# Side-chain replacements in a minibinder against TolA

The target was the cell envelope biogenesis protein TolA from Alcaligenaceae.

Target sequence: MNTLFKRSLGGLAVGLGAAFTSFAVHAQAQVMTPDQIDARYDAARKQCDSMTGDQKETCLMQARTDRLNAQADAKAGKEKAEADRDASRTKRDANYDLAIKKCDAMSGDAEDKCRADAKTQFGK

Starting minibinder sequence: GPILTFEEASEEAIERFMEEPAALELDIELDFRSISGKIRHATFQIYQPDPDEPNKFILWVITTSDDGQMGIIQASLELPRKKKQ

Modelled complex:
Amino acid sequence: MNTLFKRSLGGLAVGLGAAFTSFAVHAQAQVMTPDQIDARYDAARKQCDSMTGDQKETCLMQARTDRLNAQADAKAGKEKAEADRDASRTKRDANYDLAIKKCDAMSGDAEDKCRADAKTQFGK
Amino acid sequence: GPILTFEEASEEAIERFMEEPAALELDIELDFRSISGKIRHATFQIYQPDPDEPNKFILWVITTSDDGQMGIIQASLELPRKKKQ
Repeated sequence: MNTLFKRSLGGLAVGLGAAFTSFAVHAQAQVMTPDQIDARYDAARKQCDSMTGDQKETCLMQARTDRLNAQADAKAGKEKAEADRDASRTKRDANYDLAIKKCDAMSGDAEDKCRADAKTQFGK
Repeated sequence: GPILTFEEASEEAIERFMEEPAALELDIELDFRSISGKIRHATFQIYQPDPDEPNKFILWVITTSDDGQMGIIQASLELPRKKKQ
């Protein structure tokens, strides 16, 4: 990476860790990472060690249930991520097709510029 | 090869995206070493959700580990405008 480009990017590290100094990041995620899930599960299990009988079994079931709920939330988050990206791509492609259709009403150099601009705008 | 921390992998992914001047979306896959010491795989998905806001991007980080655990982090990025193609 170009050192001057990285420095001119400047910004606050937000939401992904303190190491991001080149750009602004705003974390919007509400889903735990695998490390957080593991740490929370281990801590919850350790709280059960002082219990016996049905109380201990309920405690252990609660810990397993909380882990399963967190894993399900992560899976749901992944599916949402994929769906939102697919929707964005579909919208981008549809708007590109519309922009190209509008270019068809032009001629000569104006039409050529219209098509080139559309390709640039929509990453084609 | 060298095993990056999550923060280093995240920076590497964003740098790779910024080095692709034509791309409005890119998937970058990297391994990283988690705080727990486990090696995890991350897919960094970066895309421009709104062409009218060309310097704003969504980053989704999807992580998996050998034991099948997954994680996801969503972030909004404000990056310098990409070079016109």

All structures and binding effects described here were predicted by computation, and none was measured.

## Trial 1: I35E/M70V

With I35E/M70V, the binder was predicted to bind far more tightly than the starting design, which could not be placed reliably on TolA. V70, on the binder's fourth strand, rested against the helical target residues A74, K75 and K78, while E35, in a binder loop, only grazed target D35. A compact valine plausibly suited a surface formed by alanine and the hydrocarbon stems of lysines, although the effects of the two replacements could not be separated. Both were carried forward.

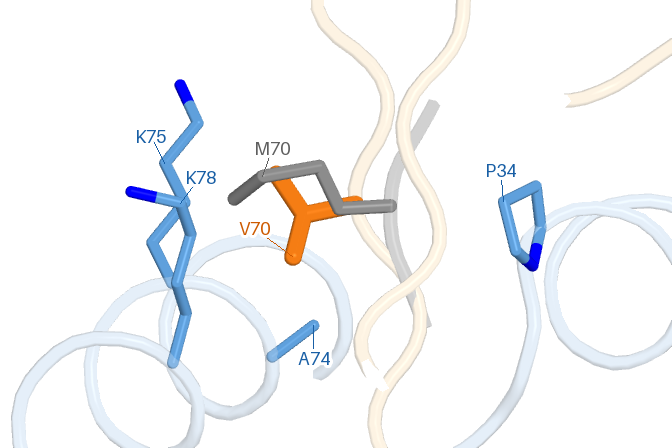
M70V beside target A74, K75 and K78, with the old side chain gray, the new one orange and target residues blue. Here and below, any dashes link polar atoms that lie close in one sampled model; a bond that most other predictions lack is treated as absent in the text.

## Trial 2: E7D

Predicted affinity decreased when E7D was made in the best design so far. In the binder's first helix, glutamate had lain against target G15, whereas aspartate met target S8. Binder F6 gained contact with target L9, and binder V70 lost target K75. Because the charge was conserved, the shorter reach of aspartate was the likelier cause. E7 was retained.

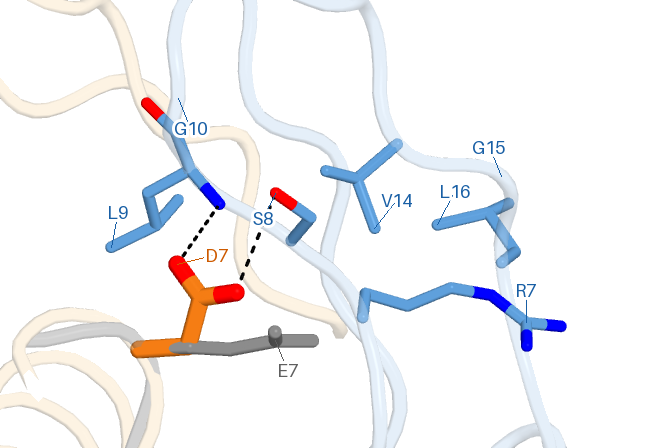
E7D with nearby target residues, including S8, L9 and G15.

## Trial 3: L26F/S76E

The L26F/S76E variant was predicted to bind more weakly and was set aside. Binder position 26, on the first strand, only brushed target R85 with either side chain. Position 76, on the fourth strand, kept its hydrogen bond to target H26, which joined backbone to backbone and required no particular side chain. Elsewhere, binder K38 gained a salt bridge to target D38, while binder E25 stopped packing against target R89. These shifts did not clearly explain the result.

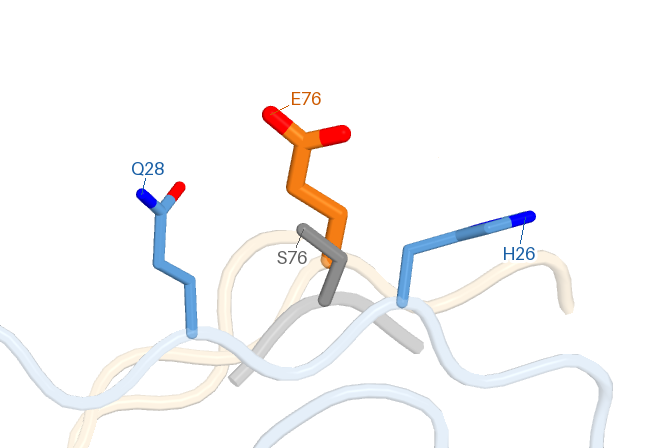
S76E alongside target H26 and Q28.

## Trial 4: E7T

E7T caused a large decrease in predicted affinity and was not kept. Binder E7 had touched target G15, but the threonine variant yielded no trustworthy complex from which to read contacts. Taken with E7D, the result suggested that this position benefited from both the length and the charge of glutamate. Glutamate also favors a helix more than aspartate or threonine does, which may have contributed.

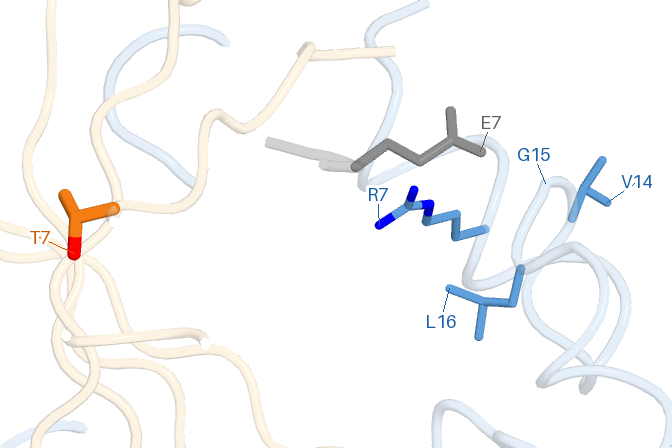
E7T laid onto the earlier design's pose, near target R7, V14, G15 and L16.

## Trial 5: Q74R

Q74R left predicted affinity about the same. On the binder's fourth strand, glutamine had skimmed target H26 through A29, and arginine skimmed A27 through Q30. Binder L24 also gained a backbone hydrogen bond to target R92. Such light contact at position 74 probably explained its tolerance of a longer, charged side chain. The best design so far kept Q74.

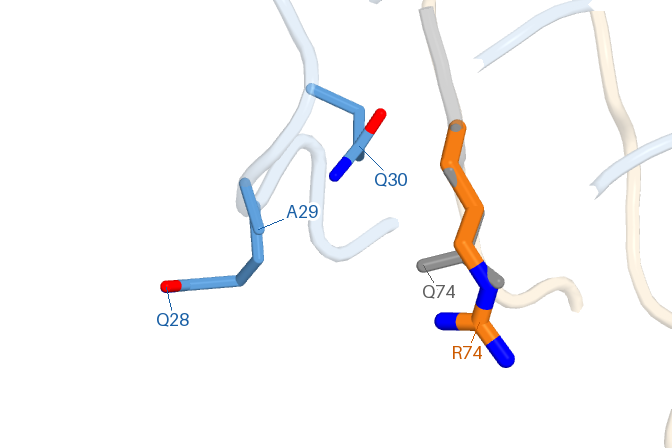
Q74R next to target Q28, A29 and Q30.

## Trial 6: Q69Y/K84L

Introducing Q69Y/K84L decreased predicted affinity. On the binder's fourth strand, tyrosine preserved glutamine's contact with target P34 and also reached target Q71. Near the binder's C terminus, leucine settled against target T120, which lysine had scarcely met. Binder P80 gained target F23, but packing was lost between binder E25 and target R89 and between binder V70 and target K75. The added hydrophobic contact may have come at the expense of the existing fit. Neither replacement was kept.

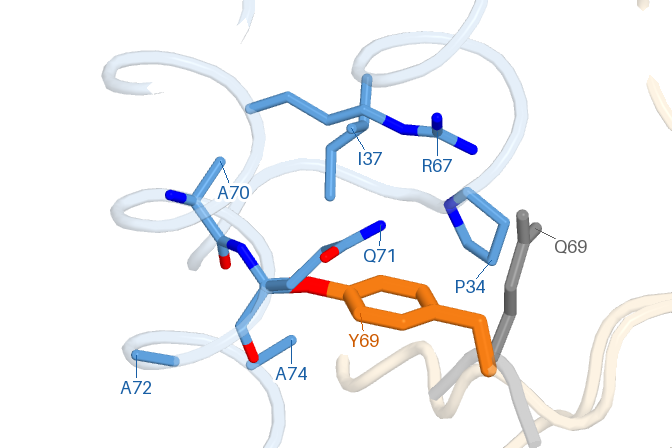
Q69Y among target residues including P34, I37 and Q71.

## Trial 7: E35L/I62F

A binder carrying E35L/I62F was predicted to bind far more weakly. Its loop residue 35 went from a glancing contact with target D35 to a backbone hydrogen bond, and F62, on its third strand, lay against target K78 and A81 as isoleucine had. Binder S65, Q69 and I72 gained contacts, but binder E25, R40 and V70 lost their packing against target R89, P34 and A74, respectively. The bulky ring may have shifted the sheet, or leucine may have suited its polar surroundings poorly. The pair was discarded.

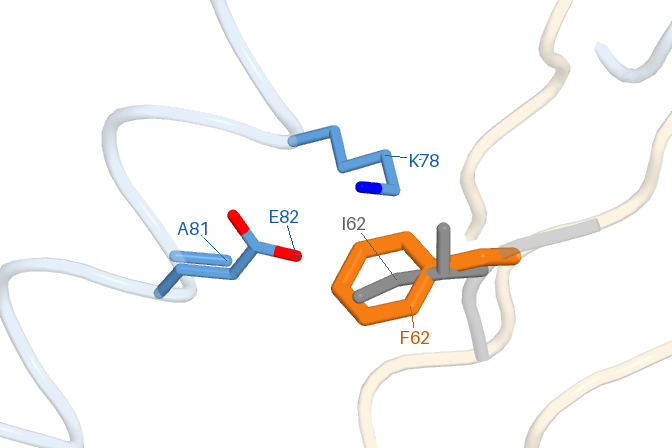
I62F facing target K78, A81 and E82.

## Trial 8: D27E/V70I

For D27E/V70I, predicted affinity decreased, so the best design so far was unchanged. Binder position 27, on the first strand, kept its salt bridge to target R85. Binder I70 touched target A74 and K78 but, unlike valine, missed K75. Binder P80 gained target F23, while binder E25 lost its packing against target R89 and binder Q48 its backbone hydrogen bond to target R92. Each replacement added a carbon atom, and either might have disturbed a close fit.

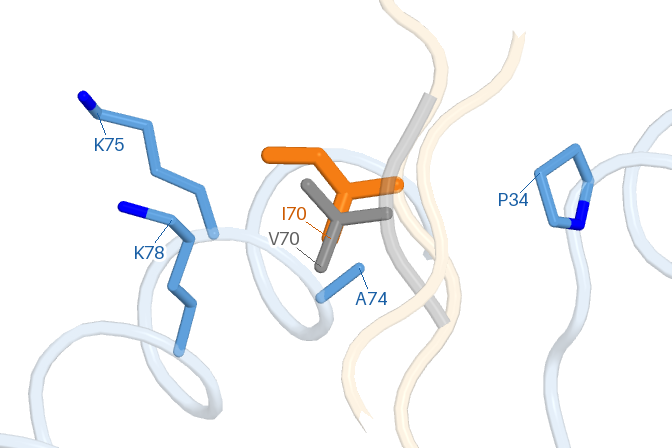
V70I with target P34, A74, K75 and K78.

## Trial 9: H41T

H41T decreased predicted affinity sharply and was dropped. Neither histidine nor threonine at this position on the binder's second strand made lasting contact with TolA. Even so, binder E25 and R40 lost their packing against target R89 and P34, and binder Q48 lost its hydrogen bond to target R92, although binder Y47 gained target D84. The effect was presumably indirect, with histidine perhaps supporting the shape of the binder's sheet.

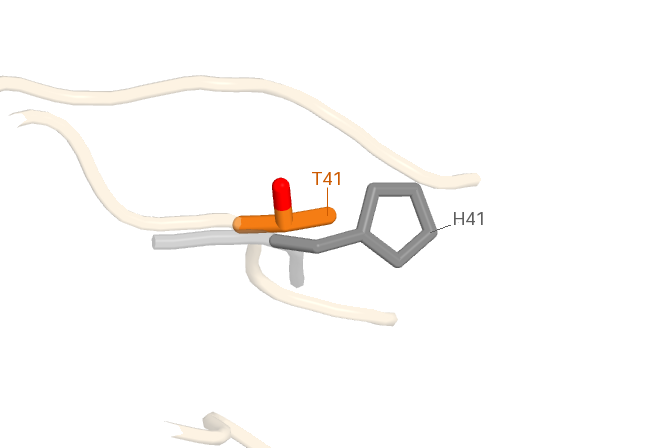
H41T, with no target residue near enough to be drawn.

## Trial 10: R40M/I72A

After R40M/I72A, the binder was predicted to bind more weakly. On its second strand, methionine preserved arginine's packing against target P34 but could not form the salt bridge to target D35. On its fourth strand, alanine kept target G77 but no longer reached target V31. Binder V70 also lost target A74 and K75, although binder K38 and W60 gained contacts. Either the missing charge or the smaller hydrophobic side chain could have been responsible, and both original residues stayed.

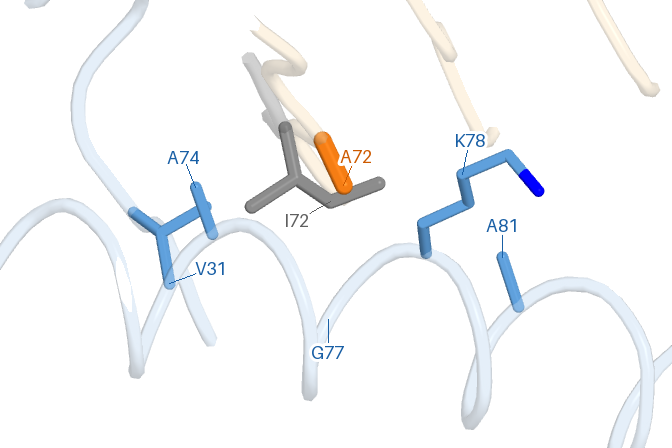
I72A amid target V31, A74, G77, K78 and A81.

## Trial 11: E35N/W60N

Predicted affinity increased with E35N/W60N, and this variant became the best design so far. Binder position 35 still only grazed target D35, but asparagine removed a negative charge from its vicinity. On the binder's third strand, tryptophan had pressed against target A81, which the smaller asparagine hardly reached. Meanwhile binder I62 gained target E82, and binder I72 gained target K78 and A81. Removing the large ring may have let the sheet settle closer to the target helix, although relief of charge repulsion could also have contributed.

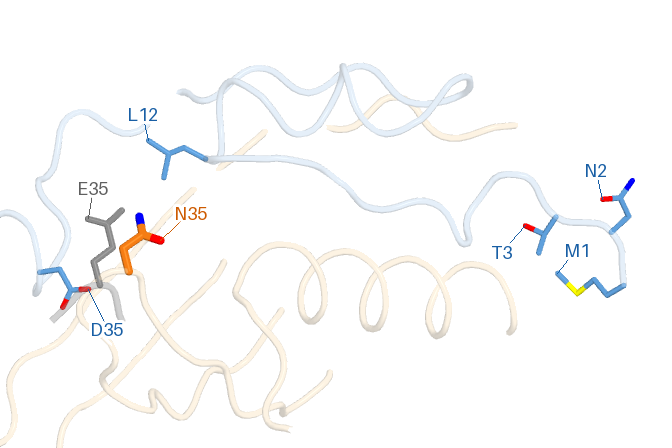
E35N near target D35, L12 and M1 through T3.

## Trial 12: D27S/S34D

The D27S/S34D variant was predicted to bind more weakly than the new best design so far. Both positions lay on the binder's first strand. Serine at 27 gave up the salt bridge to target R85, and aspartate at 34 exchanged a hydrogen bond to target D35 for a close approach of like charges. Both changes looked electrostatically unfavorable, though their separate costs were unknown. Neither was carried forward.

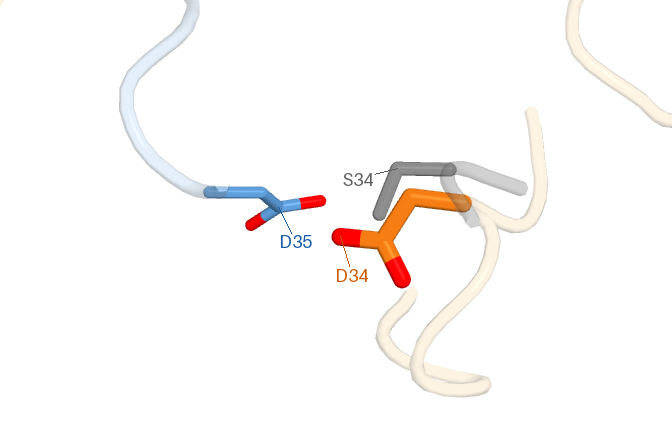
S34D beside target D35.

## Trial 13: Q69A

Predicted affinity was essentially unchanged by Q69A. Binder Q69 had leaned on target P34, whereas alanine made no persistent contact, and the salt bridge from binder E25 to target R85 also disappeared. The glutamine's packing therefore seemed to contribute little in this design. With no advantage to alanine, Q69 remained.

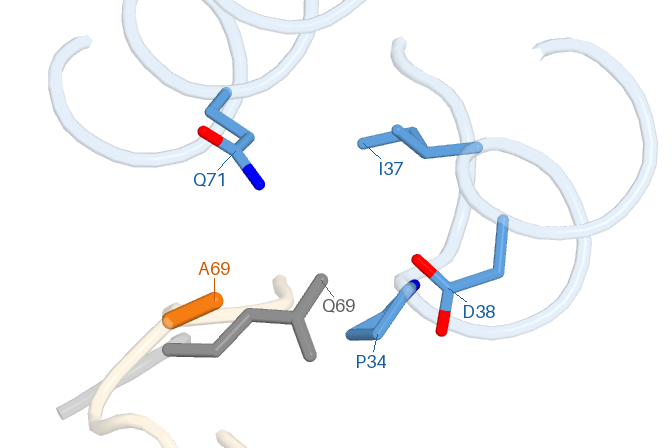
Q69A with target P34, I37, D38 and Q71.

## Trial 14: Q45D

With Q45D, the binder was predicted to bind about as tightly as before. Aspartate, on its second strand, maintained the packing against target R85 and added a salt bridge to it. Binder D27 already paired with that arginine, and the cost of stripping water from another carboxylate may have cancelled the extra attraction. Q45 was retained.

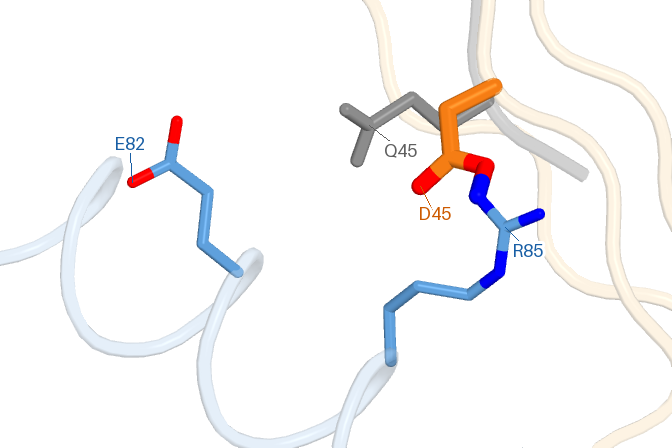
Q45D next to target E82 and R85.

## Trial 15: S10F

The single replacement S10F increased predicted affinity. Serine, in the binder's first helix, had made no sustained contact with TolA, but phenylalanine reached target F23 and V25. Covering these nonpolar side chains with an aromatic ring was the likely source of the gain. Hydrogen bonds also appeared from binder N60 to the backbone of target A81 and from binder Q69 to target D38, while binder M18 lost target F5. F10 joined the best design so far.

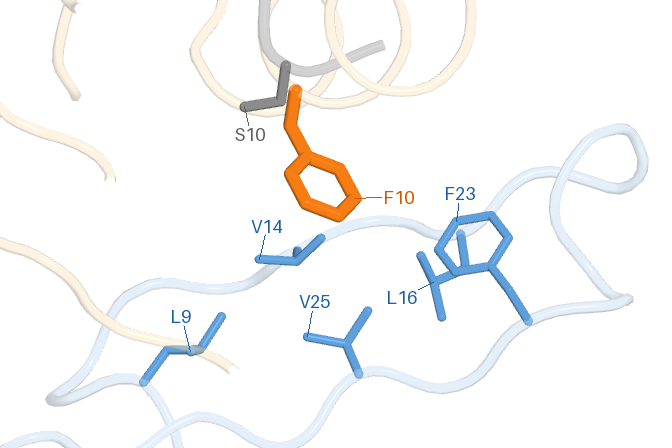
S10F among target L9, V14, L16, F23 and V25.

## Trial 16: V70S

V70S gave a binder predicted to bind far more weakly. Serine still touched target K78, as valine had, but a hydroxyl group is a poor partner for the hydrocarbon stem of lysine. Binder S36 also lost its hydrogen bonding to target D35, and binder K38 its salt bridge to target D38, although binder S65 gained target P34. Valine thus appeared to help seat the neighboring polar contacts, and it was kept.

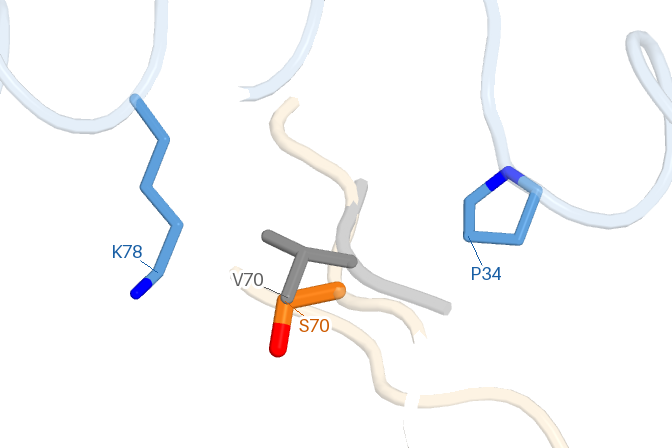
V70S with target P34 and K78.

## Trial 17: I72V

I72V made no appreciable difference to predicted affinity. Binder I72 had covered target A74, G77, K78 and A81, while valine kept G77 and K78 and met target V31. Binder I62 lost target E82. A slightly smaller branched hydrophobic residue apparently served about equally well, and I72 stayed in place.

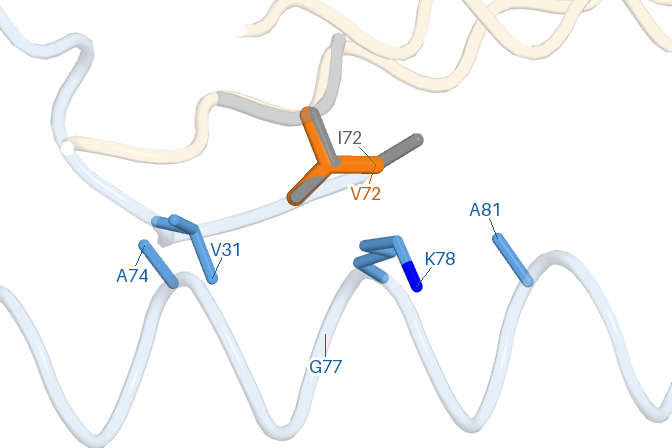
I72V facing target V31, A74, G77, K78 and A81.

## The final design: S10F/I35N/W60N/M70V

The best design overall came from trial 15 and differed from the start by S10F/I35N/W60N/M70V. It was predicted to bind far more tightly than the starting design, and its interface was modelled with confidence.

Final sequence: GPILTFEEAFEEAIERFMEEPAALELDIELDFRSNSGKIRHATFQIYQPDPDEPNKFILNVITTSDDGQVGIIQASLELPRKKKQ

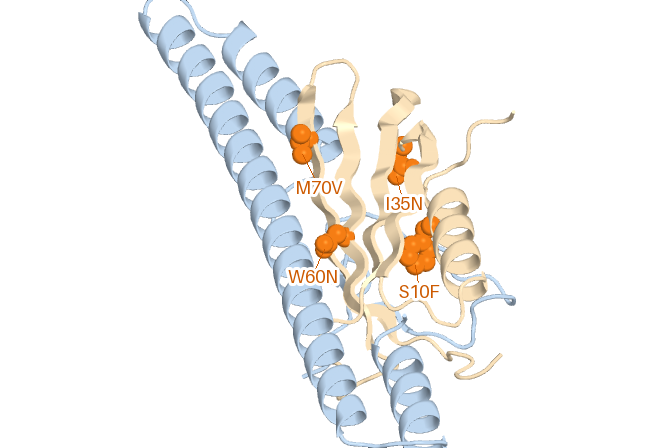
The final complex, with the target pale blue, the binder pale orange and side chains that differ from the start shown as orange spheres.

The predictions favored a binder whose fourth strand paired with a target strand, through backbone hydrogen bonds from binder Q74, S76 and E78 to target Q28, H26 and A24. Beside this pairing, target F23 and V25 called for hydrophobic partners, supplied by the binder's aromatic F10 together with L77 and L79. Along the target helix from A74 to E82, moderately sized aliphatic residues fared best: isoleucine at binder position 62, valine at 70, and either at 72. Asparagines at binder positions 35 and 60 were favored as a pair.

Around these patches, the preferred designs complemented the target's charges. Acidic binder E25 and D27 faced the cluster of target R85, R89 and R92, while basic binder K38 and R40 met target D38 and D35, and binder S34 and S36 hydrogen-bonded to target D35. Binder positions 45, 69 and 74 each tolerated the single replacement tried there. The predictions argued against serine at binder position 70 and for preserving binder E7 and H41, despite their sparse or absent target contacts. Less certainly, because the evidence came from paired replacements, they also disfavored extra bulk at binder positions 62 and 70, the removal of the charges at 27 and 40, and an acidic side chain pressed close to target D35.